We began with a 121-residue nanobody docked against a bacterial peptidyl-prolyl cis-trans isomerase.

The target's sequence: MPCTEKTGCRWITTSSASIDPAVITTSSGLQYVDLVVGLGVPVAAGQTVSVHYVGSRQNGDVFDTSLTRGTPFEFTLGQGHVIQGFDEGVVGMRVGGRRRLNIPADMAYAPNPPGGAPGGPLVFDVQLLKFW

The starting nanobody: QVQLVESGGGLVQAGGSLRLSCAASGYTDSITHYGWFRQAPGKEREGVAAMDTEDGNTLYADSVKGRFTISRDKGKNTVYLQMDSLKPEDTATYYCAALLEIEEYTFEIHWGQGTQVTVSS

I'll number each chain sequentially, without an antibody scheme. Every structure and outcome here is a model prediction, and experiments might tell a different story.

The nanobody's CDR2 set D52, E54 and D55 against the target's K130, with N57 and L59 lying near the target's C-terminus. In CDR1, H33 rested on the target's V95 and F131. Framework F37 and CDR3 residues L99 and I109 gathered around the target's L39, while Y105 and F107 reached its Q127 and L129. A script chose the nanobody mutations, each time applying them to the best design so far, which I'll call the current lead.

We opened with D55N, in CDR2, where the aspartate formed a salt bridge with the target's K130. The predicted verdict was destabilizing for binding, and the starting design stayed. The model could not place this variant reliably. Asparagine keeps the shape but drops the charge, so the charge probably mattered.

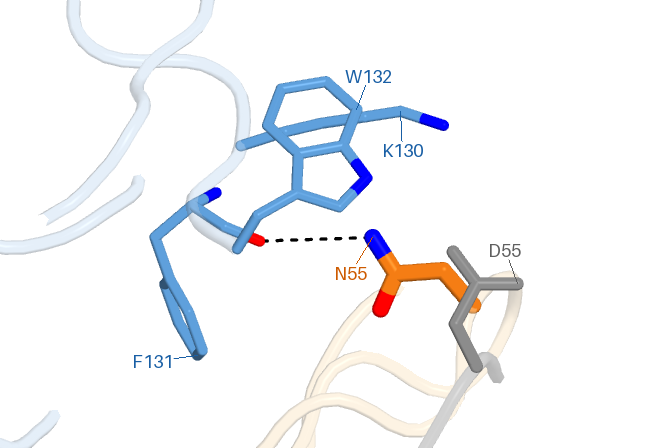
D55N near the target's K130, F131 and W132, with the old side chain in gray, the new one in orange and target residues in blue. These views use one predicted model apiece and draw its polar contacts as dashes; the text follows the consensus of the predictions, so the two can differ.

Next came I109V, in CDR3, where isoleucine touched the target's G38 and L39. This variant was expected to bind on par with the current lead, and was not adopted. Valine gave up G38 but held L39, suggesting that the extra carbon contributed little.

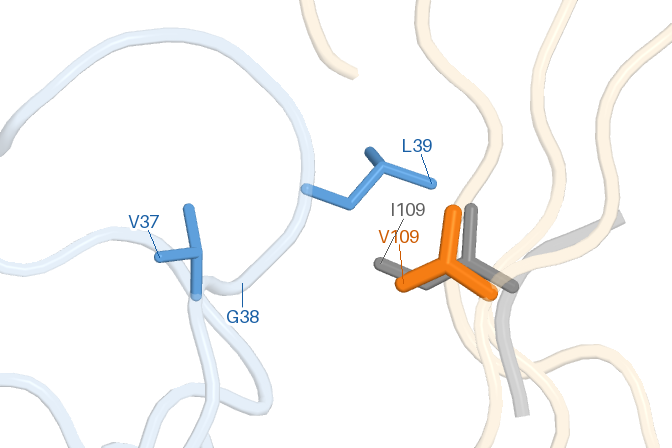
I109V beside the target's V37, G38 and L39.

Then we had N57Y with L99I. The CDR2 asparagine lay against the target's W132, and the CDR3 leucine against its L39, V95 and G96. With the current lead as the baseline, the pair raised predicted affinity greatly, and both mutations were carried forward.

Y57 spread across the target's V95, K130 and F131 and hydrogen-bonded to the F131 backbone, while I99 kept L39 and G96. The whole nanobody shifted. Its H33 left F131, reaching G96 and hydrogen-bonding to the L129 backbone; its A50 moved from F131 to L39; and its F37 let go of G40. A broad ring with a polar tip plausibly suited this patch, but I can't divide the credit between the mutations.

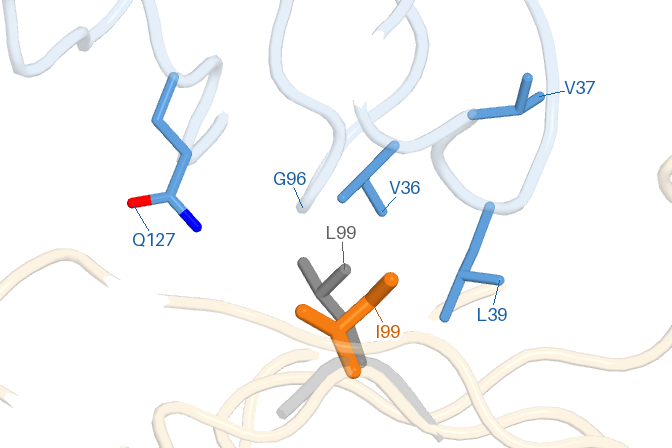
L99I near the target's V36, L39 and G96, with the old binder overlaid on the new pose.

A50T changed the CDR2 alanine that now sat against the target's L39. Our model suggested that it severely hindered recognition, and it was dropped. No dependable binding arrangement emerged. Perhaps a branched, polar side chain fitted poorly where a methyl group had met the leucine.

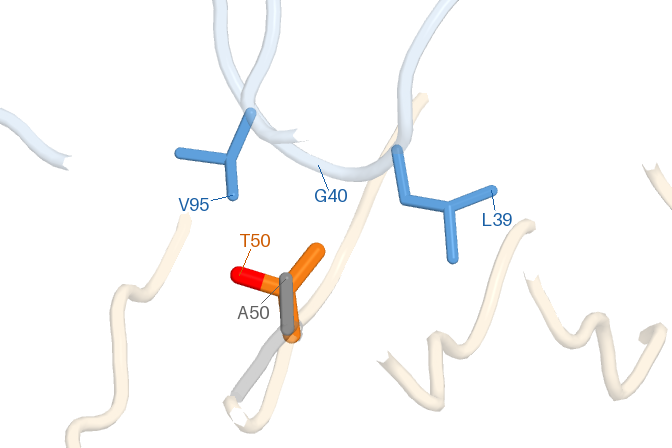
A50T with the target's L39, G40 and V95.

L100V and E104R came together in CDR3. L100 had no persistent contact with the target, and E104 only grazed its R10. I'd call the pair a predicted winner for binding, and it became the current lead. Neither new residue touched the target consistently, so the contacts don't explain the gain or tell us which mutation supplied it.

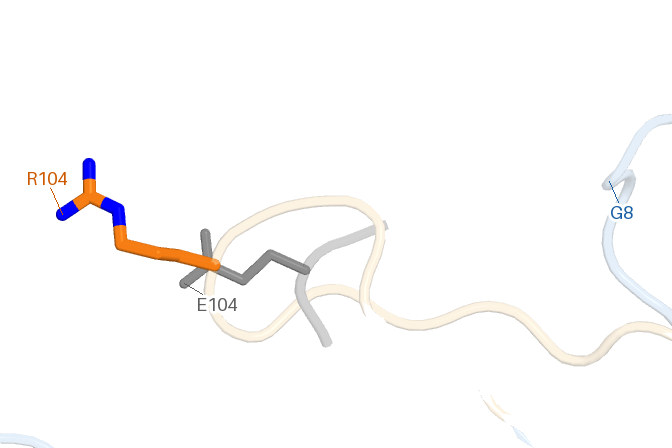
E104R shown with the target's G8.

The next variant combined D55Y with I102L. D55 paired with the target's K130, while I102, in CDR3, made no lasting contact. The nanobody bearing both was predicted to stick far worse than the current lead, and we left it behind. Its position on the target was uncertain. Losing the charge at 55 would fit the D55N result, though I102L may have contributed.

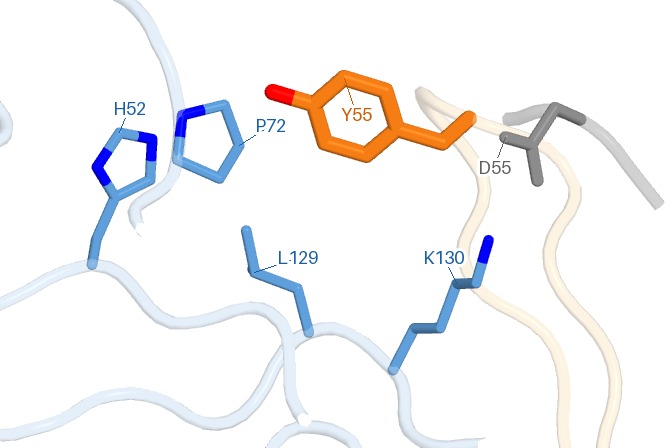
D55Y among the target's H52, L129 and K130.

H33N was paired with Y57N. The histidine touched the target's V95, G96 and L129, the tyrosine covered its V95 and K130 through W132, and each hydrogen-bonded to its backbone. The computed verdict was strongly destabilizing for binding, so the current lead stood. The model found no convincing complex. Asparagines can hydrogen-bond, but probably could not replace the surface these rings covered; neither mutation was tested alone.

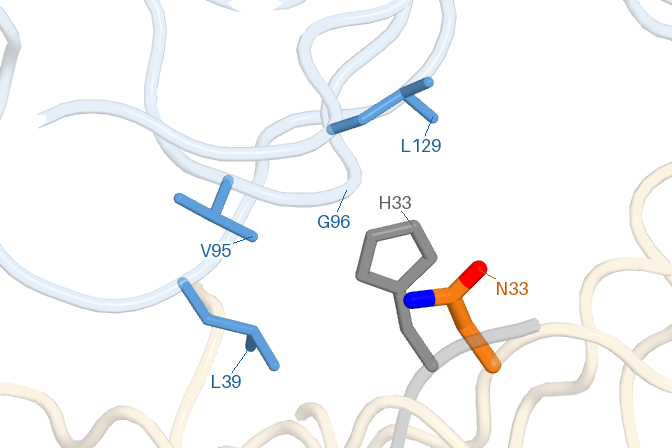
H33N beside the target's V95, G96 and L129.

Back in CDR3, we had I99V with H110Q. I99 contacted the target's L39 and G96, and H110 had no regular partner. Binding was expected to match the current lead, which stayed in place. V99 kept both contacts and Q110 found none, although the nanobody's I109 slipped off L39. Apparently these changes at the interface were small enough to absorb.

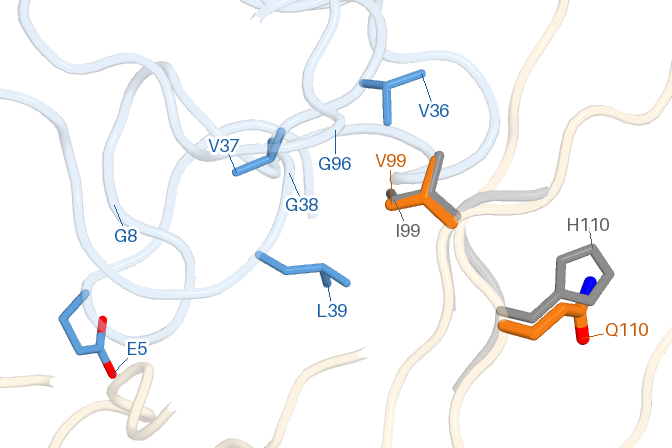
I99V and H110Q with the target's V36 through L39 and G96.

F107D replaced a CDR3 phenylalanine that leaned on the target's Q127. Against the current lead, it lowered predicted affinity sharply and was discarded. The variant could not be docked with any certainty. Exchanging a large nonpolar ring for a small charged group likely cost packing, and may have put a charge where water could hardly reach it.

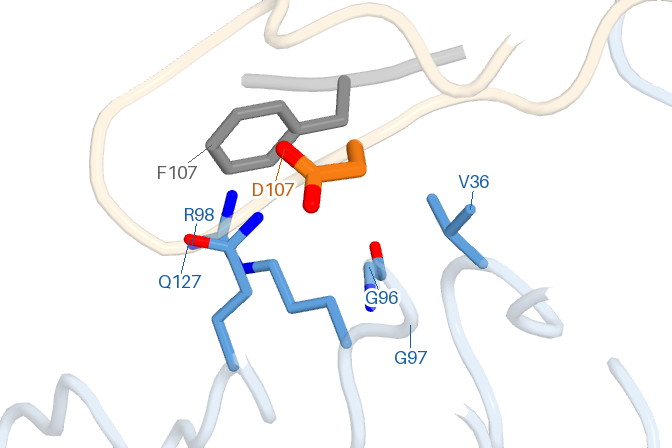
F107D near the target's V36, R98 and Q127, with the variant overlaid on the earlier design's pose.

G35V added a side chain in CDR1, where glycine just brushed the target's L39. Our model suggested that this badly hindered recognition, and glycine stayed. No trustworthy placement came back. There may have been no room for a side chain, or the backbone may have needed glycine's flexibility.

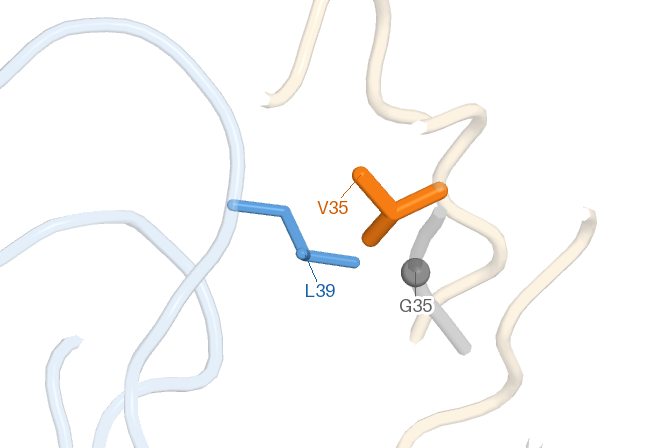
G35V next to the target's L39.

Then came I99Y with F107L, changing the residues that met the target's L39 and G96, and its Q127, respectively. I'd call this a heavy loser for predicted binding, and it went no further. The model settled on no clear orientation. Tyrosine might have crowded position 99, or leucine might have poorly replaced the flat ring at 107.

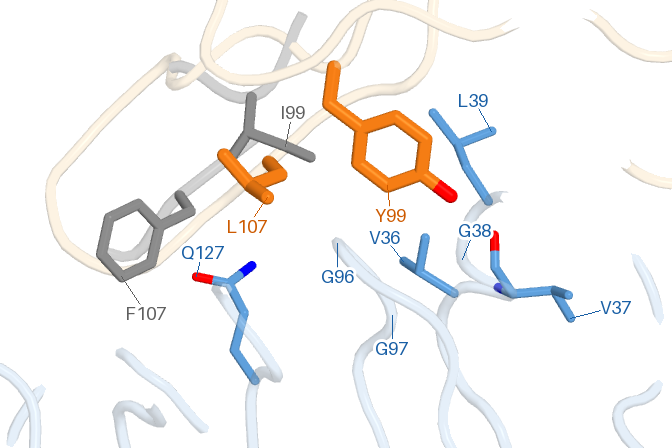
I99Y and F107L with the target's L39, G96 and Q127.

D52E and F107N altered a CDR2 salt bridge to the target's K130 and, again, the ring against its Q127. The nanobody carrying them was predicted to stick much worse than the current lead, and was set aside. Its binding geometry was unresolved. Losing the ring would echo F107D, but the longer acid at 52 could also have hurt.

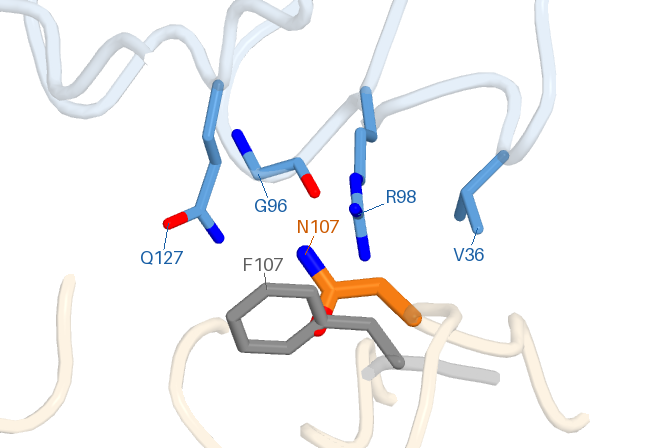
F107N near the target's G96, R98 and Q127, with the variant overlaid on the earlier design's pose.

D52E appeared again, now with Y105H. Besides the aspartate's bridge to K130, this involved a CDR3 tyrosine touching the target's V54, L67, R98 and Q127. That tyrosine hydrogen-bonded to the backbone of the target's H52, D125 and Q127, and through its own backbone to R98. The prediction was strongly destabilizing for binding, and neither mutation was kept.

E52 still bridged to K130, but H105 retained only L67. The nanobody shifted, and its H33 lost its packing against L129. I suspect the smaller, more polar ring filled the site poorly, though D52E was not cleared of blame.

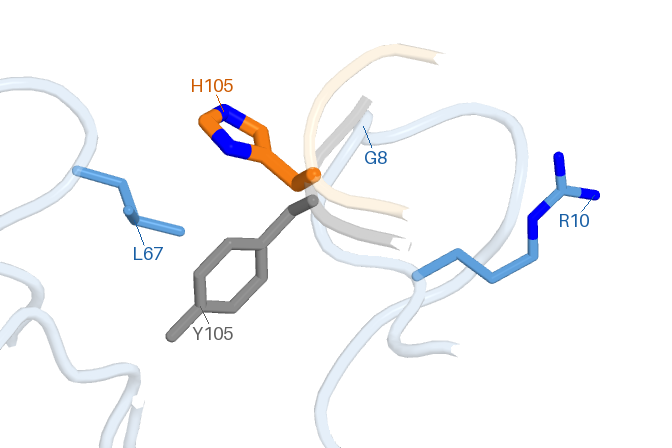
Y105H with the target's G8, R10 and L67, with the old binder overlaid on the new pose.

Y105F removed just the hydroxyl from that same tyrosine, with its hydrogen bonds to the target's backbone. This variant was expected to bind more strongly than the current lead, and took its place.

F105 nestled among the target's H52, Y53, V54, L67, D125, V126 and Q127, keeping its backbone bond to R98. The nanobody's F107 also gained contact with R98. A buried hydroxyl must repay the cost of leaving water, and it can constrain where a ring sits. Without it, the ring seemingly settled more fully against these strands.

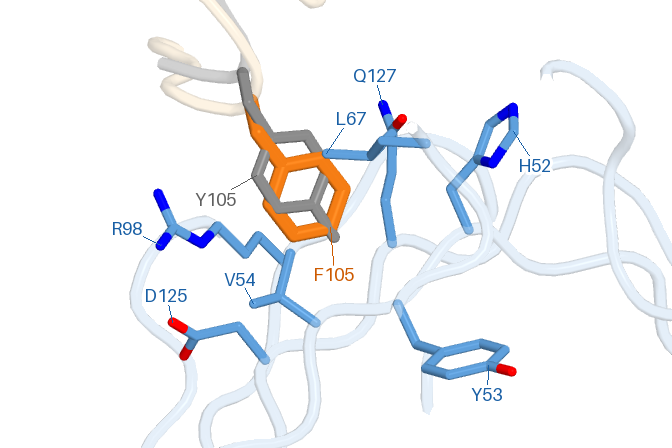
Y105F among the target's H52, V54, L67, R98, D125 and Q127.

G35Q came with Y57K. The glycine skimmed the target's L39, and the tyrosine covered its V95, K130 and F131, bonding to the F131 backbone. Relative to the current lead, predicted affinity fell steeply, and the pair was rejected. No credible complex was found. Glutamine may have crowded position 35, as valine might have, while lysine removed a ring and brought positive charge near K130. Either could account for it.

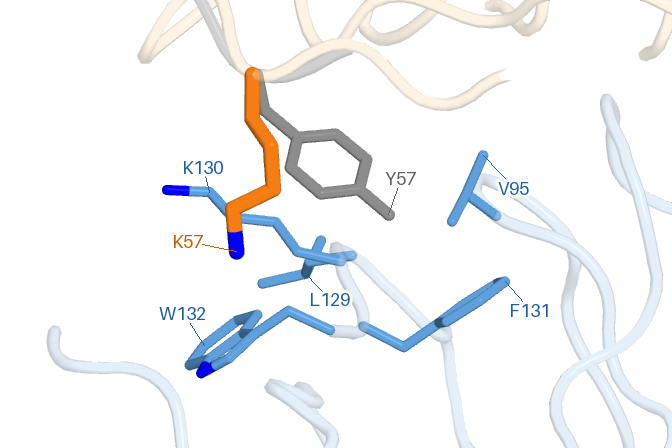
Y57K near the target's V95, K130 and F131, with the variant overlaid on the earlier design's pose.

F105L and F107W changed the ring seated between the target's H52, V54, L67 and Q127, and the ring against its R98 and Q127. Our model suggested that together they greatly hindered recognition, so both phenylalanines stayed. W107 kept its partners, but L105 touched only V54 and L67, plus R98 through its backbone bond. Leucine probably left the site underfilled, and tryptophan's bulk may have added trouble.

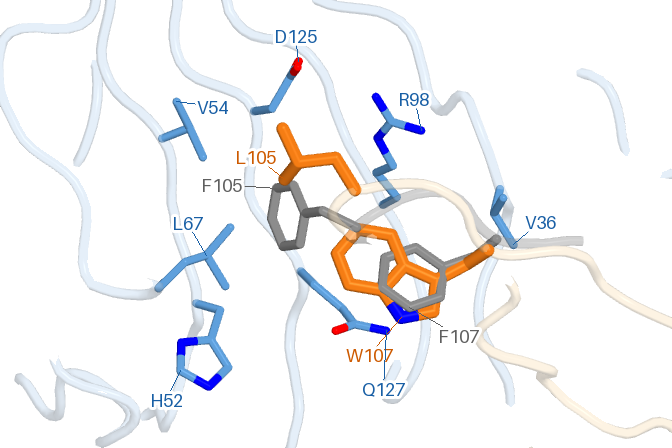
F105L and F107W with the target's V54, L67, R98 and Q127.

I99V then returned alone, shortening the side chain against the target's L39 and G96. I'd call it neutral for predicted binding, and isoleucine remained. Valine preserved both contacts, so a compact, branched hydrophobic residue seemed sufficient.

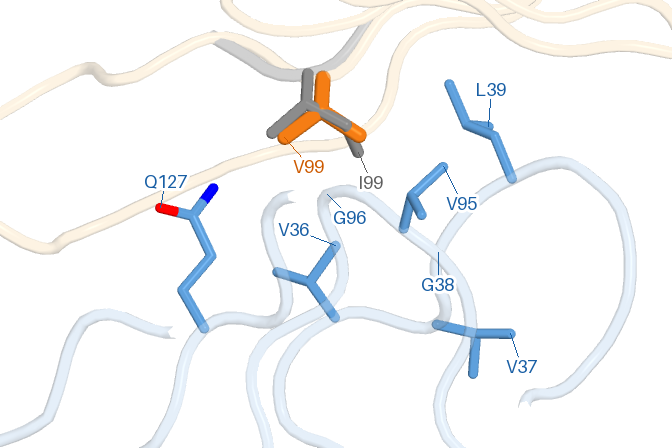
I99V beside the target's L39, V95 and G96.

F105L was also tried alone, replacing the ring that spanned the target's H52 to V54, L67 and D125 to Q127. The nanobody bearing it was predicted to stick worse than the current lead, and it was not kept. Leucine held only L67 and the backbone bond to R98, and the nanobody's F107 lost R98. Hydrophobicity alone apparently could not replace the ring. The drop was smaller than in the double mutant, suggesting that F107W had added its own cost.

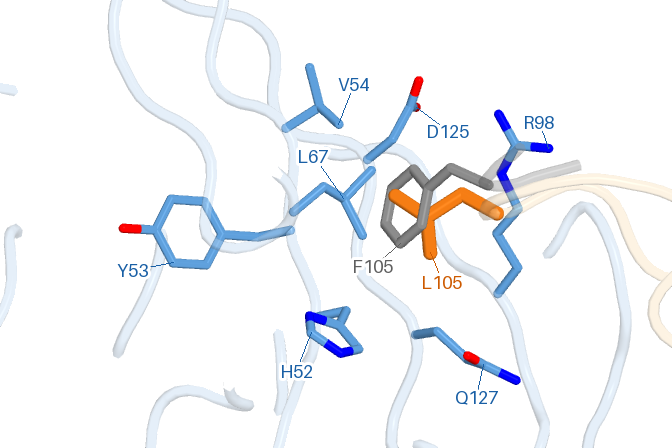
F105L among the target's H52, V54, L67, R98 and Q127.

The best design overall was therefore the Y105F variant, which also carried N57Y, L99I, L100V and E104R. It was predicted to bind far better than the start, with a confidently modelled interface.

Its sequence: QVQLVESGGGLVQAGGSLRLSCAASGYTDSITHYGWFRQAPGKEREGVAAMDTEDGYTLYADSVKGRFTISRDKGKNTVYLQMDSLKPEDTATYYCAAIVEIERFTFEIHWGQGTQVTVSS

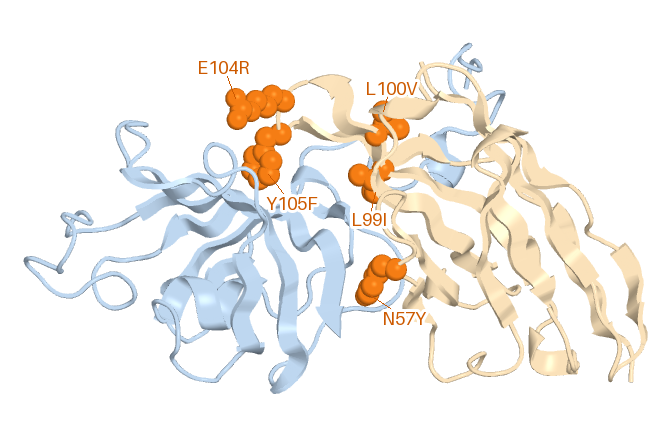
The whole final complex, with the target in pale blue, the nanobody in pale orange and side chains that differ from the start as orange spheres.

So what did this target want? The predictions favored phenylalanine at nanobody position 105, filling the site between the target's H52 to V54, L67 and D125 to Q127, and another at 107 against its R98 and Q127. They favored aspartates at 52 and 55 facing the target's K130, with the clearer evidence at 55. The nanobody's H33 and Y57 covered the target's V95 and hydrogen-bonded to the backbone of its L129 and F131, though those positions were only changed in pairs. Around the target's L39, the predictions favored a close fit: glycine at nanobody position 35, alanine at 50, and isoleucine or valine at 99 and 109. They argued against adding bulk at 35 or 50, removing the charge at 55, shrinking the ring at 105 or replacing the one at 107.